Engineer: The target is the curlin subunit CsgB, from Alteromonadales.

Target sequence: MSLSLSTSVDITSAEQHQQLVISQYGILNKATIKQTANAANRISVSQHGSNNVLDIGQYGYGNIVSLEQEGNGNQADVIQQGDANIVNVSQFGEQTIAIHQIGNEMVVNISQY

Starting minibinder sequence: MKYVVLYFGAIRKDGKVYGAIKMADGKVYLANLTDDPNKVLSLEFEDEEGNKLKVSMRALNLEPEEDEDLEDYEIIEIE

Computed backbone of the complex, before any changes:
């Protein structure tokens, strides 16, 4: 039997000094990422399992997203508008969340299990 | 389980600064941060199947530039 790893990353970022770390393990995981160019935004994502979907948009300067999806069928949409915001998200199987963070210098931690 | 959080942020209301969590179910949760900038707003939700959502929020800067419109939301103020 042959398992096909089908993952995709769609990045709209044009500049250096932004950090993007993506770790995908499993099948049919999808990550879509948009970042304001030259804005020192950071993203760290981990998808372990199958059919996990994430979409991240960072609009501003110095924002950080850390997003972990474990298991199957997790979906996360994260939008940050402003500067120096931090979002940490952890999802454990068949969880869905949509987050629109507006402001500056806010830290948000989210766990779904 | 599906949760939709529309907004996290600090807002100004009646001369005070609140940490605010707006949920798609028509509720907004406010914690007064005016006198305690290190206060953590914490919420836990559990559905009938035992799925849990834990949220915590902390503001690093308590000077929001704009008020947020809370019309049409049920306001829940948290200690």
């Amino acid at each position: 039997m042959s398992l096909s790893l089908s993952t995709s990353v769609d990045i709209t970022s044009a500049e250096q000094h932004q950090q993007l770390v993506i770790s995908q393990y499993g099948i049919l995981n999808k990550a879509t990422i948009k970042q304001t160019a030259n804005a020192a935004n950071r993203i760290s994502v981990s998808q372990h399992g199958s059919n996990n979907v994430l979409d991240i948009g960072q609009y501003g300067y110095g924002n950080i997203v850390s997003l972990e999806q474990e298991g199957n069928g997790n979906q996360a949409d994260v939008i940050q508008q402003g500067d120096a915001n931090i979002v940490n998200v952890s999802q454990f199987g068949e969880q869905t969340i949509a987050i629109h963070q507006i402001g500056n210098e806010m830290v948000v931690n989210i766990s779904q299990y | 389980m599906k949760y939709v959080v529309l907004y996290f942020g600090a807002i100004r209301k009646d001369g005070k600064v609140y940490g605010a969590i707006k949920m798609a179910d028509g509720k907004v949760y406010l914690a007064n941060l005016t006198d305690d900038p290190n206060k953590v707003l914490s919420l836990e939700f559990e559905d009938e199947e035992g799925n849990k959502l834990k949220v915590s929020m902390r503001a690093l800067n308590l000077e929001p530039e704009e008020d947020e419109d809370l019309e049409d939301y049920e306001i829940i103020e948290i200690e």

Analyst: Every structure and outcome here is a computed prediction, and none comes from an assay.

Engineer: The first mutant is G50V. The binder's Gly50, in its fifth strand, only grazes the target's Tyr113. What happens?

Analyst: Predicted affinity falls sharply, and the model cannot place the binder reliably. Glycine allows backbone angles that other residues resist, so this spot may need its flexibility or its small size.

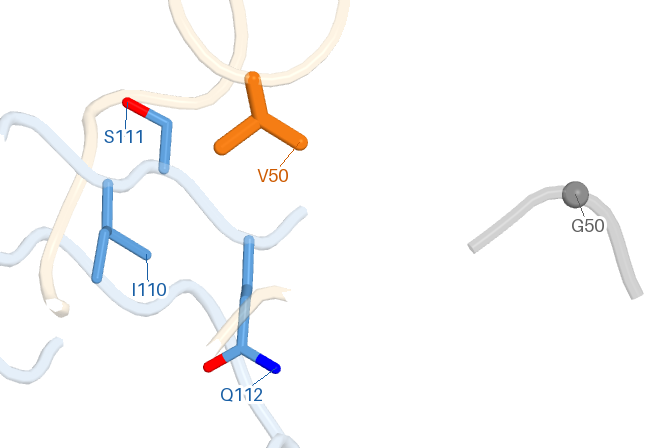
G50V overlaid on the baseline pose near Ile110, Ser111 and Gln112, with the old residue gray, the new one orange and target residues blue. Each close-up shows one of several predicted models, with close polar atoms joined by dashes; only those that persist from model to model count as bonds in the text.

Engineer: What about G50Y, which puts an aromatic ring on that same glycine by the target's Tyr113?

Analyst: It is predicted to be very harmful, again leaving the binding mode uncertain. Two quite different side chains fare alike, which suggests that losing glycine is the problem.

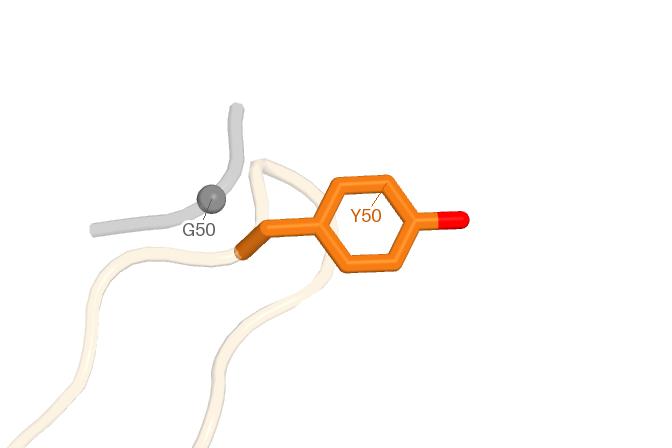
G50Y overlaid on the baseline pose, with no target residue close enough to draw.

Engineer: The binder's Lys52, also in strand five, pairs its backbone with the target's Tyr113 and rests against that residue. How does K52S do?

Analyst: Predicted affinity drops steeply, and no dependable complex emerges. Serine may offer too little nonpolar surface to the tyrosine, or too little support for the strand shape.

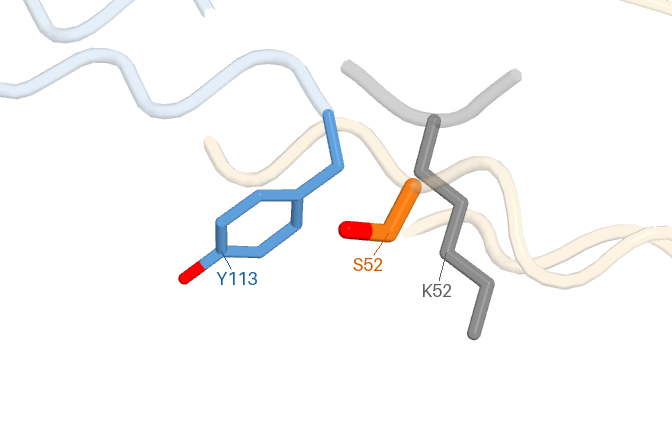
K52S beside the target's Tyr113.

Engineer: Next door, the binder's Leu53 lies against the target's Gln112. And L53N?

Analyst: The model rates it as very harmful and settles on no clear arrangement. Asparagine is close to leucine in size but polar, so leucine's particular nonpolar shape may be needed here.

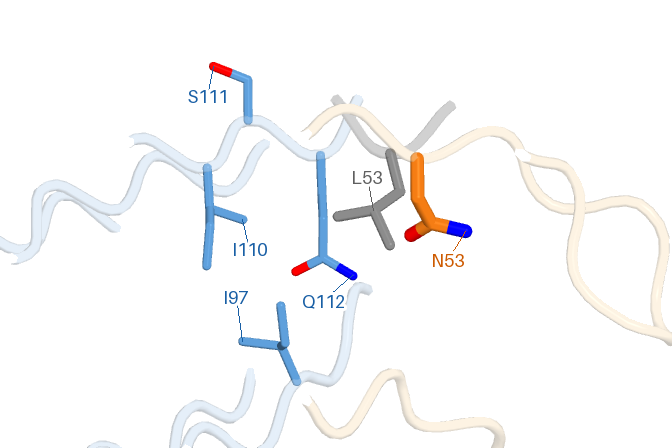
L53N overlaid on the baseline pose near Ile97, Ile110, Ser111 and Gln112.

Engineer: The binder's Lys54 pairs its backbone with the target's Ser111, and both touches and hydrogen-bonds to Tyr113. What does K54P do?

Analyst: It brings a large fall in predicted affinity, with the docking left unresolved. The lysine side chain is gone, and proline also lacks the backbone NH used in strand pairing. Either loss could matter.

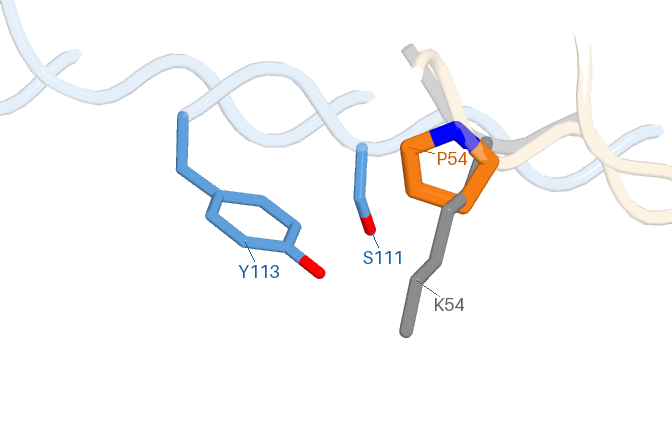
K54P overlaid on the baseline pose near Ser111 and Tyr113.

Engineer: Over in the binder's first strand, Leu6 brushes the target's Ala98 and His100. What comes of L6H?

Analyst: It is predicted to be harmless, with no real gain, so the baseline stays. His6 lightly touches His100 and Ile102. The binder's Tyr3 and Val5 gain backbone hydrogen bonds to Ala98 and His100 respectively, and Val4 meets Ala98. The side chain at position 6 seems to contribute little.

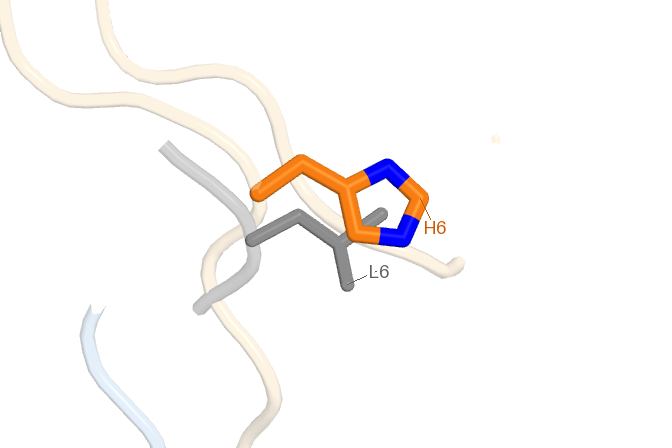
L6H, with no target residue close enough to draw.

Engineer: Back in strand five, the binder's Asn51 hydrogen-bonds to the target's Gln95. How does N51T fare?

Analyst: Predicted affinity falls, though less than with the earlier losses, and the binder's placement becomes doubtful. Threonine can also form hydrogen bonds, but its shorter reach may not suit Gln95.

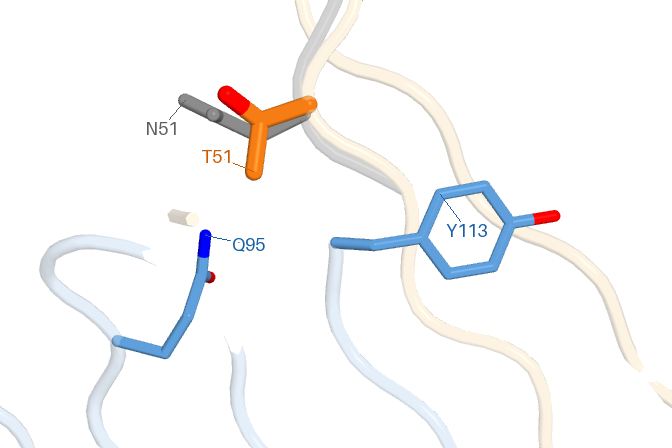
N51T near the target's Gln95 and Tyr113.

Engineer: L53S returns to the leucine that contacts the target's Gln112. What is the result?

Analyst: Predicted affinity is far lower, with no trustworthy structure for the complex. Like asparagine, serine removes leucine's hydrocarbon bulk, which may support either the interface or the binder's own fold.

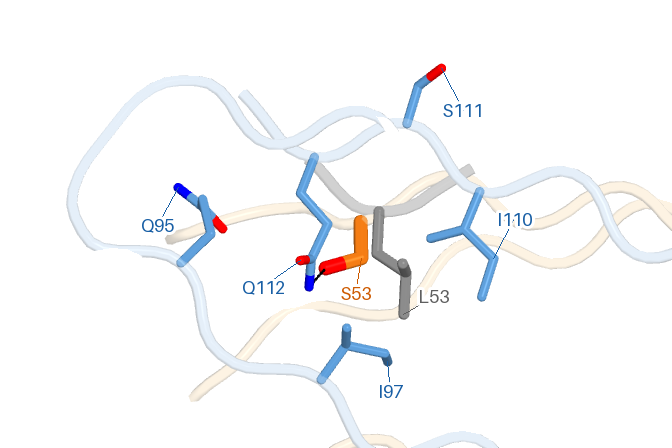
L53S near the target's Gln95, Ile97, Ile110, Ser111 and Gln112.

Engineer: In the loop after strand five, the binder's Leu60 pairs its backbone with the target's Glu105 and nestles against Glu105 and Val107. What about L60E?

Analyst: That mutation is predicted to be very harmful, and the model finds no convincing fit. Glutamate would cover Val107 poorly and put a negative charge beside Glu105, both plausible costs.

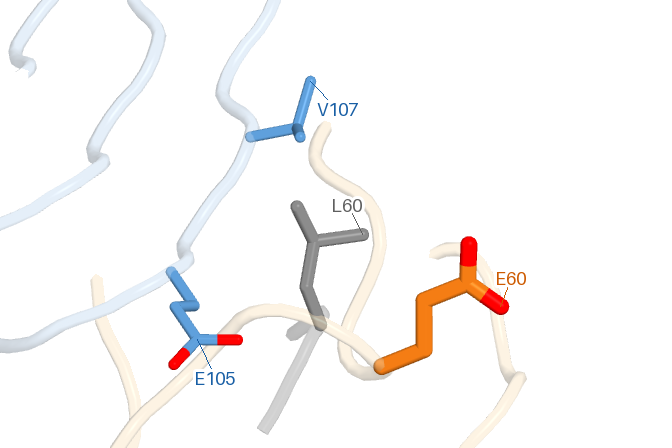
L60E overlaid on the baseline pose near Glu105 and Val107.

Engineer: K52T changes the lysine that pairs with and leans on the target's Tyr113. Where does that land?

Analyst: Predicted affinity holds about level, and the baseline keeps its lysine. Thr52 retains both the backbone hydrogen bonding and the contact with Tyr113, so the positive charge looks dispensable. Compared with serine, threonine has an extra methyl group and a stronger preference for strands, which may explain the difference.

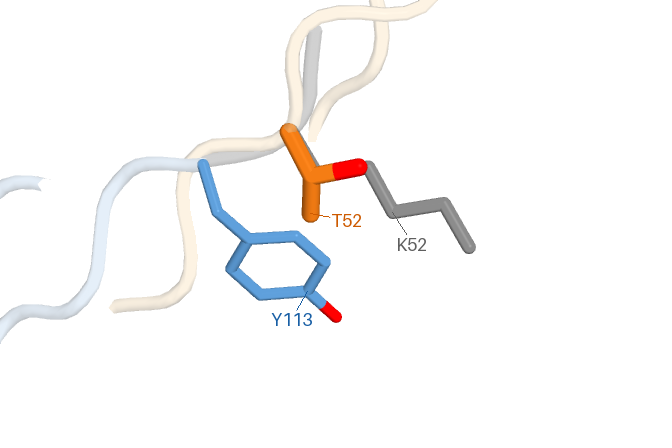
K52T beside the target's Tyr113.

Engineer: And K54E, at the lysine that engages the target's Ser111 and Tyr113?

Analyst: Predicted affinity falls a long way, and the bound position is uncertain. Glutamate keeps the backbone NH that proline lacks, so the side chain itself appears important. Lysine's length, charge or hydrogen bond to Tyr113 could each contribute.

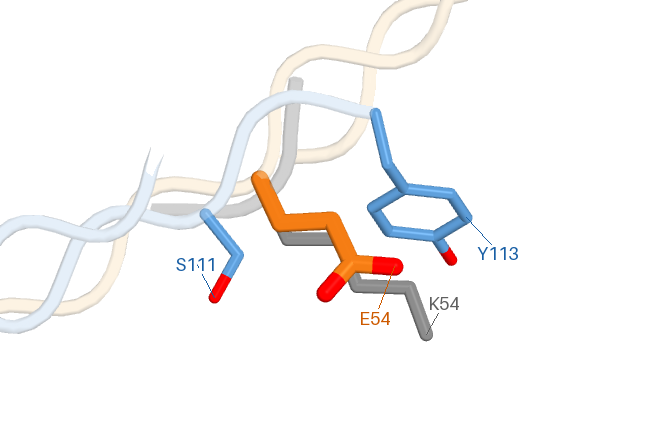
K54E overlaid on the baseline pose near Ser111 and Tyr113.

Engineer: The binder's Glu65 sits in a loop and has no lasting contact with the target. What does E65S do?

Analyst: It is predicted to be helpful, and this mutant becomes the baseline. Ser65 makes no lasting contact either. Elsewhere, the binder's Tyr3 and Val5 gain backbone hydrogen bonds to the target's Ala98 and His100, and Val4 meets Ala98. The same contacts appear with L6H without any benefit, so they do not explain the gain by themselves.

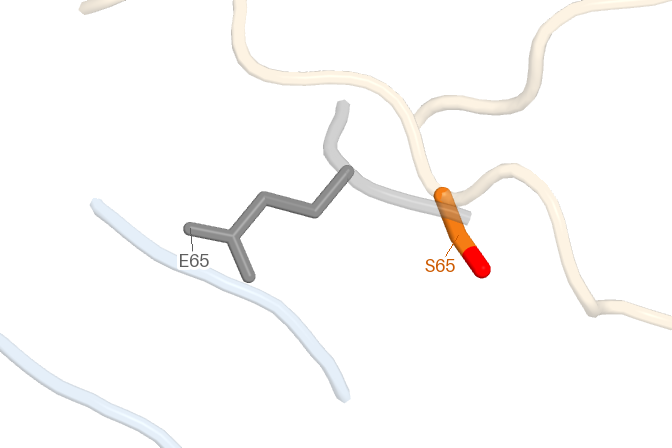
E65S with the earlier binder overlaid on the new pose, and no target residue close enough to draw.

Engineer: With Ser65 in place, the next mutant is F8Y. The binder's Phe8, in strand one, sits against the target's Ile99, Gln101 and Val108.

Analyst: Predicted affinity falls. Tyr8 loses that snug contact and only skims Ile102. The added hydroxyl probably fits badly on this largely nonpolar patch and displaces the ring.

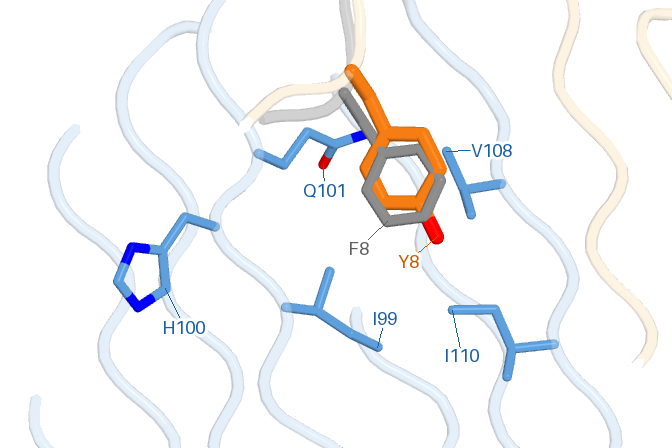
F8Y among the target's Ile99, His100, Gln101, Val108 and Ile110.

Engineer: Near the binder's N-terminus, Lys2 touches the target's Thr96. How about K2N?

Analyst: The prediction is that it is harmful. Asn2 still touches Thr96, and the binder's Leu53 even gains a contact with Ile97, so the contacts do not account for the loss. Lysine's charge or reach may be useful here.

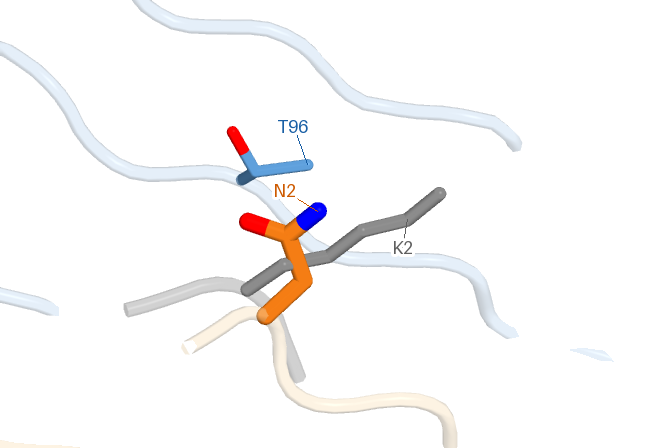
K2N beside the target's Thr96.

Engineer: The binder's loop residue Asn61 touches the target's Glu105 and hydrogen-bonds to it. What happens with N61R?

Analyst: Predicted affinity goes down. Arg61 stays in contact with Glu105 and forms a salt bridge in place of the asparagine's hydrogen bond. A long, flexible side chain is costly to pin down and strip of water, which may outweigh the attraction between the charges.

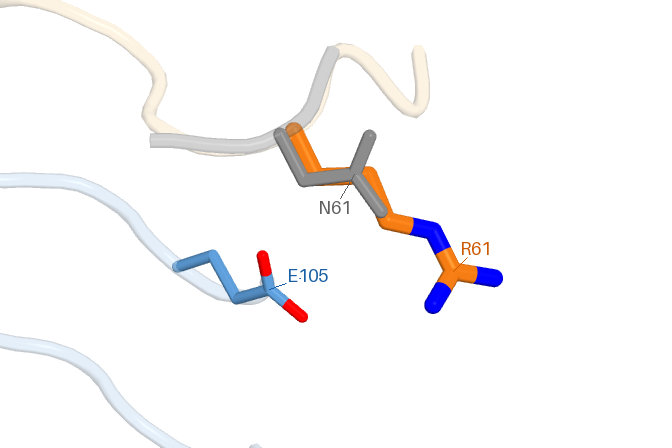
N61R beside the target's Glu105.

Engineer: L53V puts a smaller hydrophobic residue on the leucine next to the target's Gln112. How does it compare?

Analyst: It is predicted to be very harmful, with no reliable docking. Being nonpolar is apparently not enough. Since asparagine, serine and valine all fare badly, the position seems to need leucine's length and shape as well.

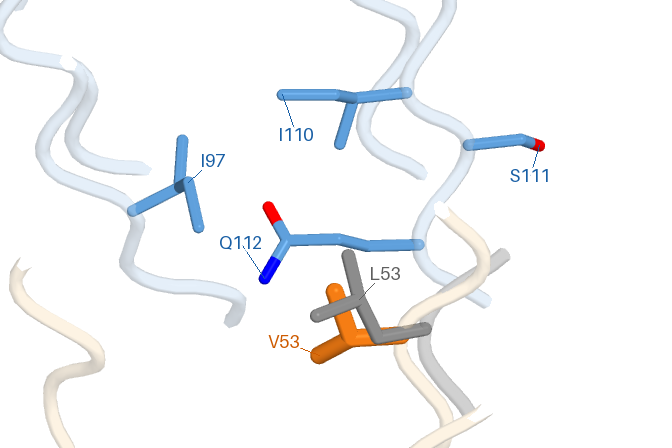
L53V overlaid on the baseline pose near Ile97, Ile110, Ser111 and Gln112.

Engineer: The binder's Ala10, in strand one, makes only glancing contact with the target's Met106. What does A10K do?

Analyst: Predicted affinity rises greatly, and this mutant becomes the baseline. Lys10 lies against Met106 and hydrogen-bonds to the backbone of the target's Asn104. Its hydrocarbon stem likely suits the methionine while its amino tip reaches the loop.

The start of the binder also shifts. Lys2 and Val4 now pair their backbones with the target's Thr96, and Tyr3 replaces Lys2 in resting against it. Tyr3 loses its backbone bond to Ala98, and Val4 no longer leans on that residue. This realignment may contribute to the gain.

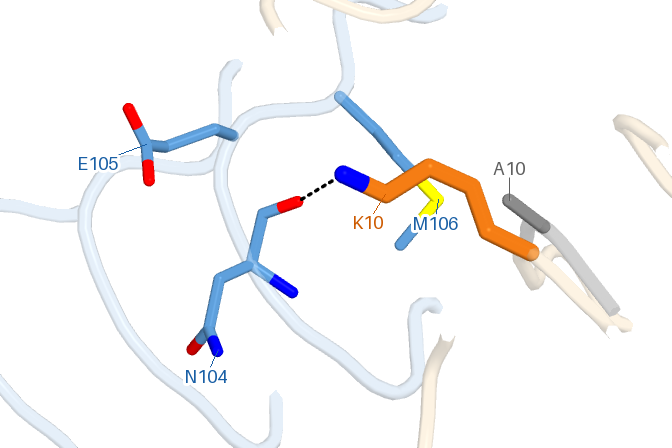
A10K near the target's Asn104, Glu105 and Met106.

Engineer: Which design comes out best overall?

Analyst: The one carrying E65S and A10K. Its predicted affinity is far above that of the starting design, and its interface is modelled with confidence.

Final sequence: MKYVVLYFGKIRKDGKVYGAIKMADGKVYLANLTDDPNKVLSLEFEDEEGNKLKVSMRALNLEPSEDEDLEDYEIIEIE

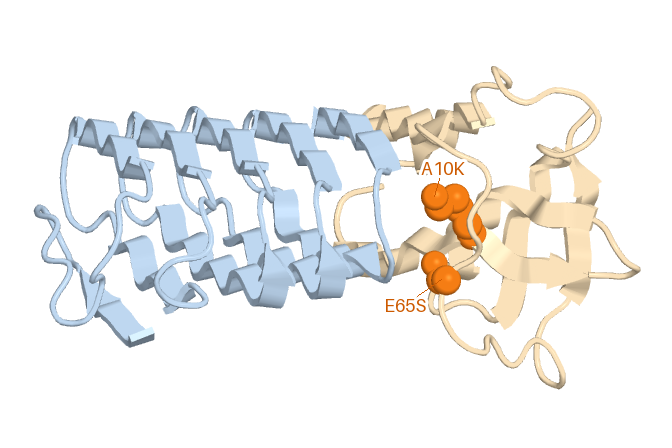
The final complex, with the target pale blue, the binder pale orange and the side chains changed from the start as orange spheres.

Engineer: So what does this target want from a binder?

Analyst: The predictions favor two binder strands that pair their backbones with the target. Binder residues 2, 4, 6 and 8 run along the target's Thr96 to Ile102, while residues 52, 54, 56, 58 and 60 run along Tyr113 back to Glu105.

Among the binder's side chains, they favor phenylalanine at 8 against Ile99, Val108 and Ile110, and leucine at 60 against Val107. Lysine suits position 10 by Met106 and Asn104, position 54 by Tyr113, and position 2, which forms a salt bridge with Glu94 in the final model. Asparagine suits 51 and 61, hydrogen-bonding to Gln95 and Glu105. Serine is preferred at 65, and in the final model it bonds to the backbone of Ile102. Position 52 accepts lysine or threonine, and position 6 leucine or histidine.

The predictions also favor keeping Gly50 and Leu53, although neither holds a steady target contact in the final model. They argue against proline at 54, glutamate at 54 or 60, serine at 52, a hydroxyl on the ring at 8, and trading Asn61 for arginine to gain a salt bridge.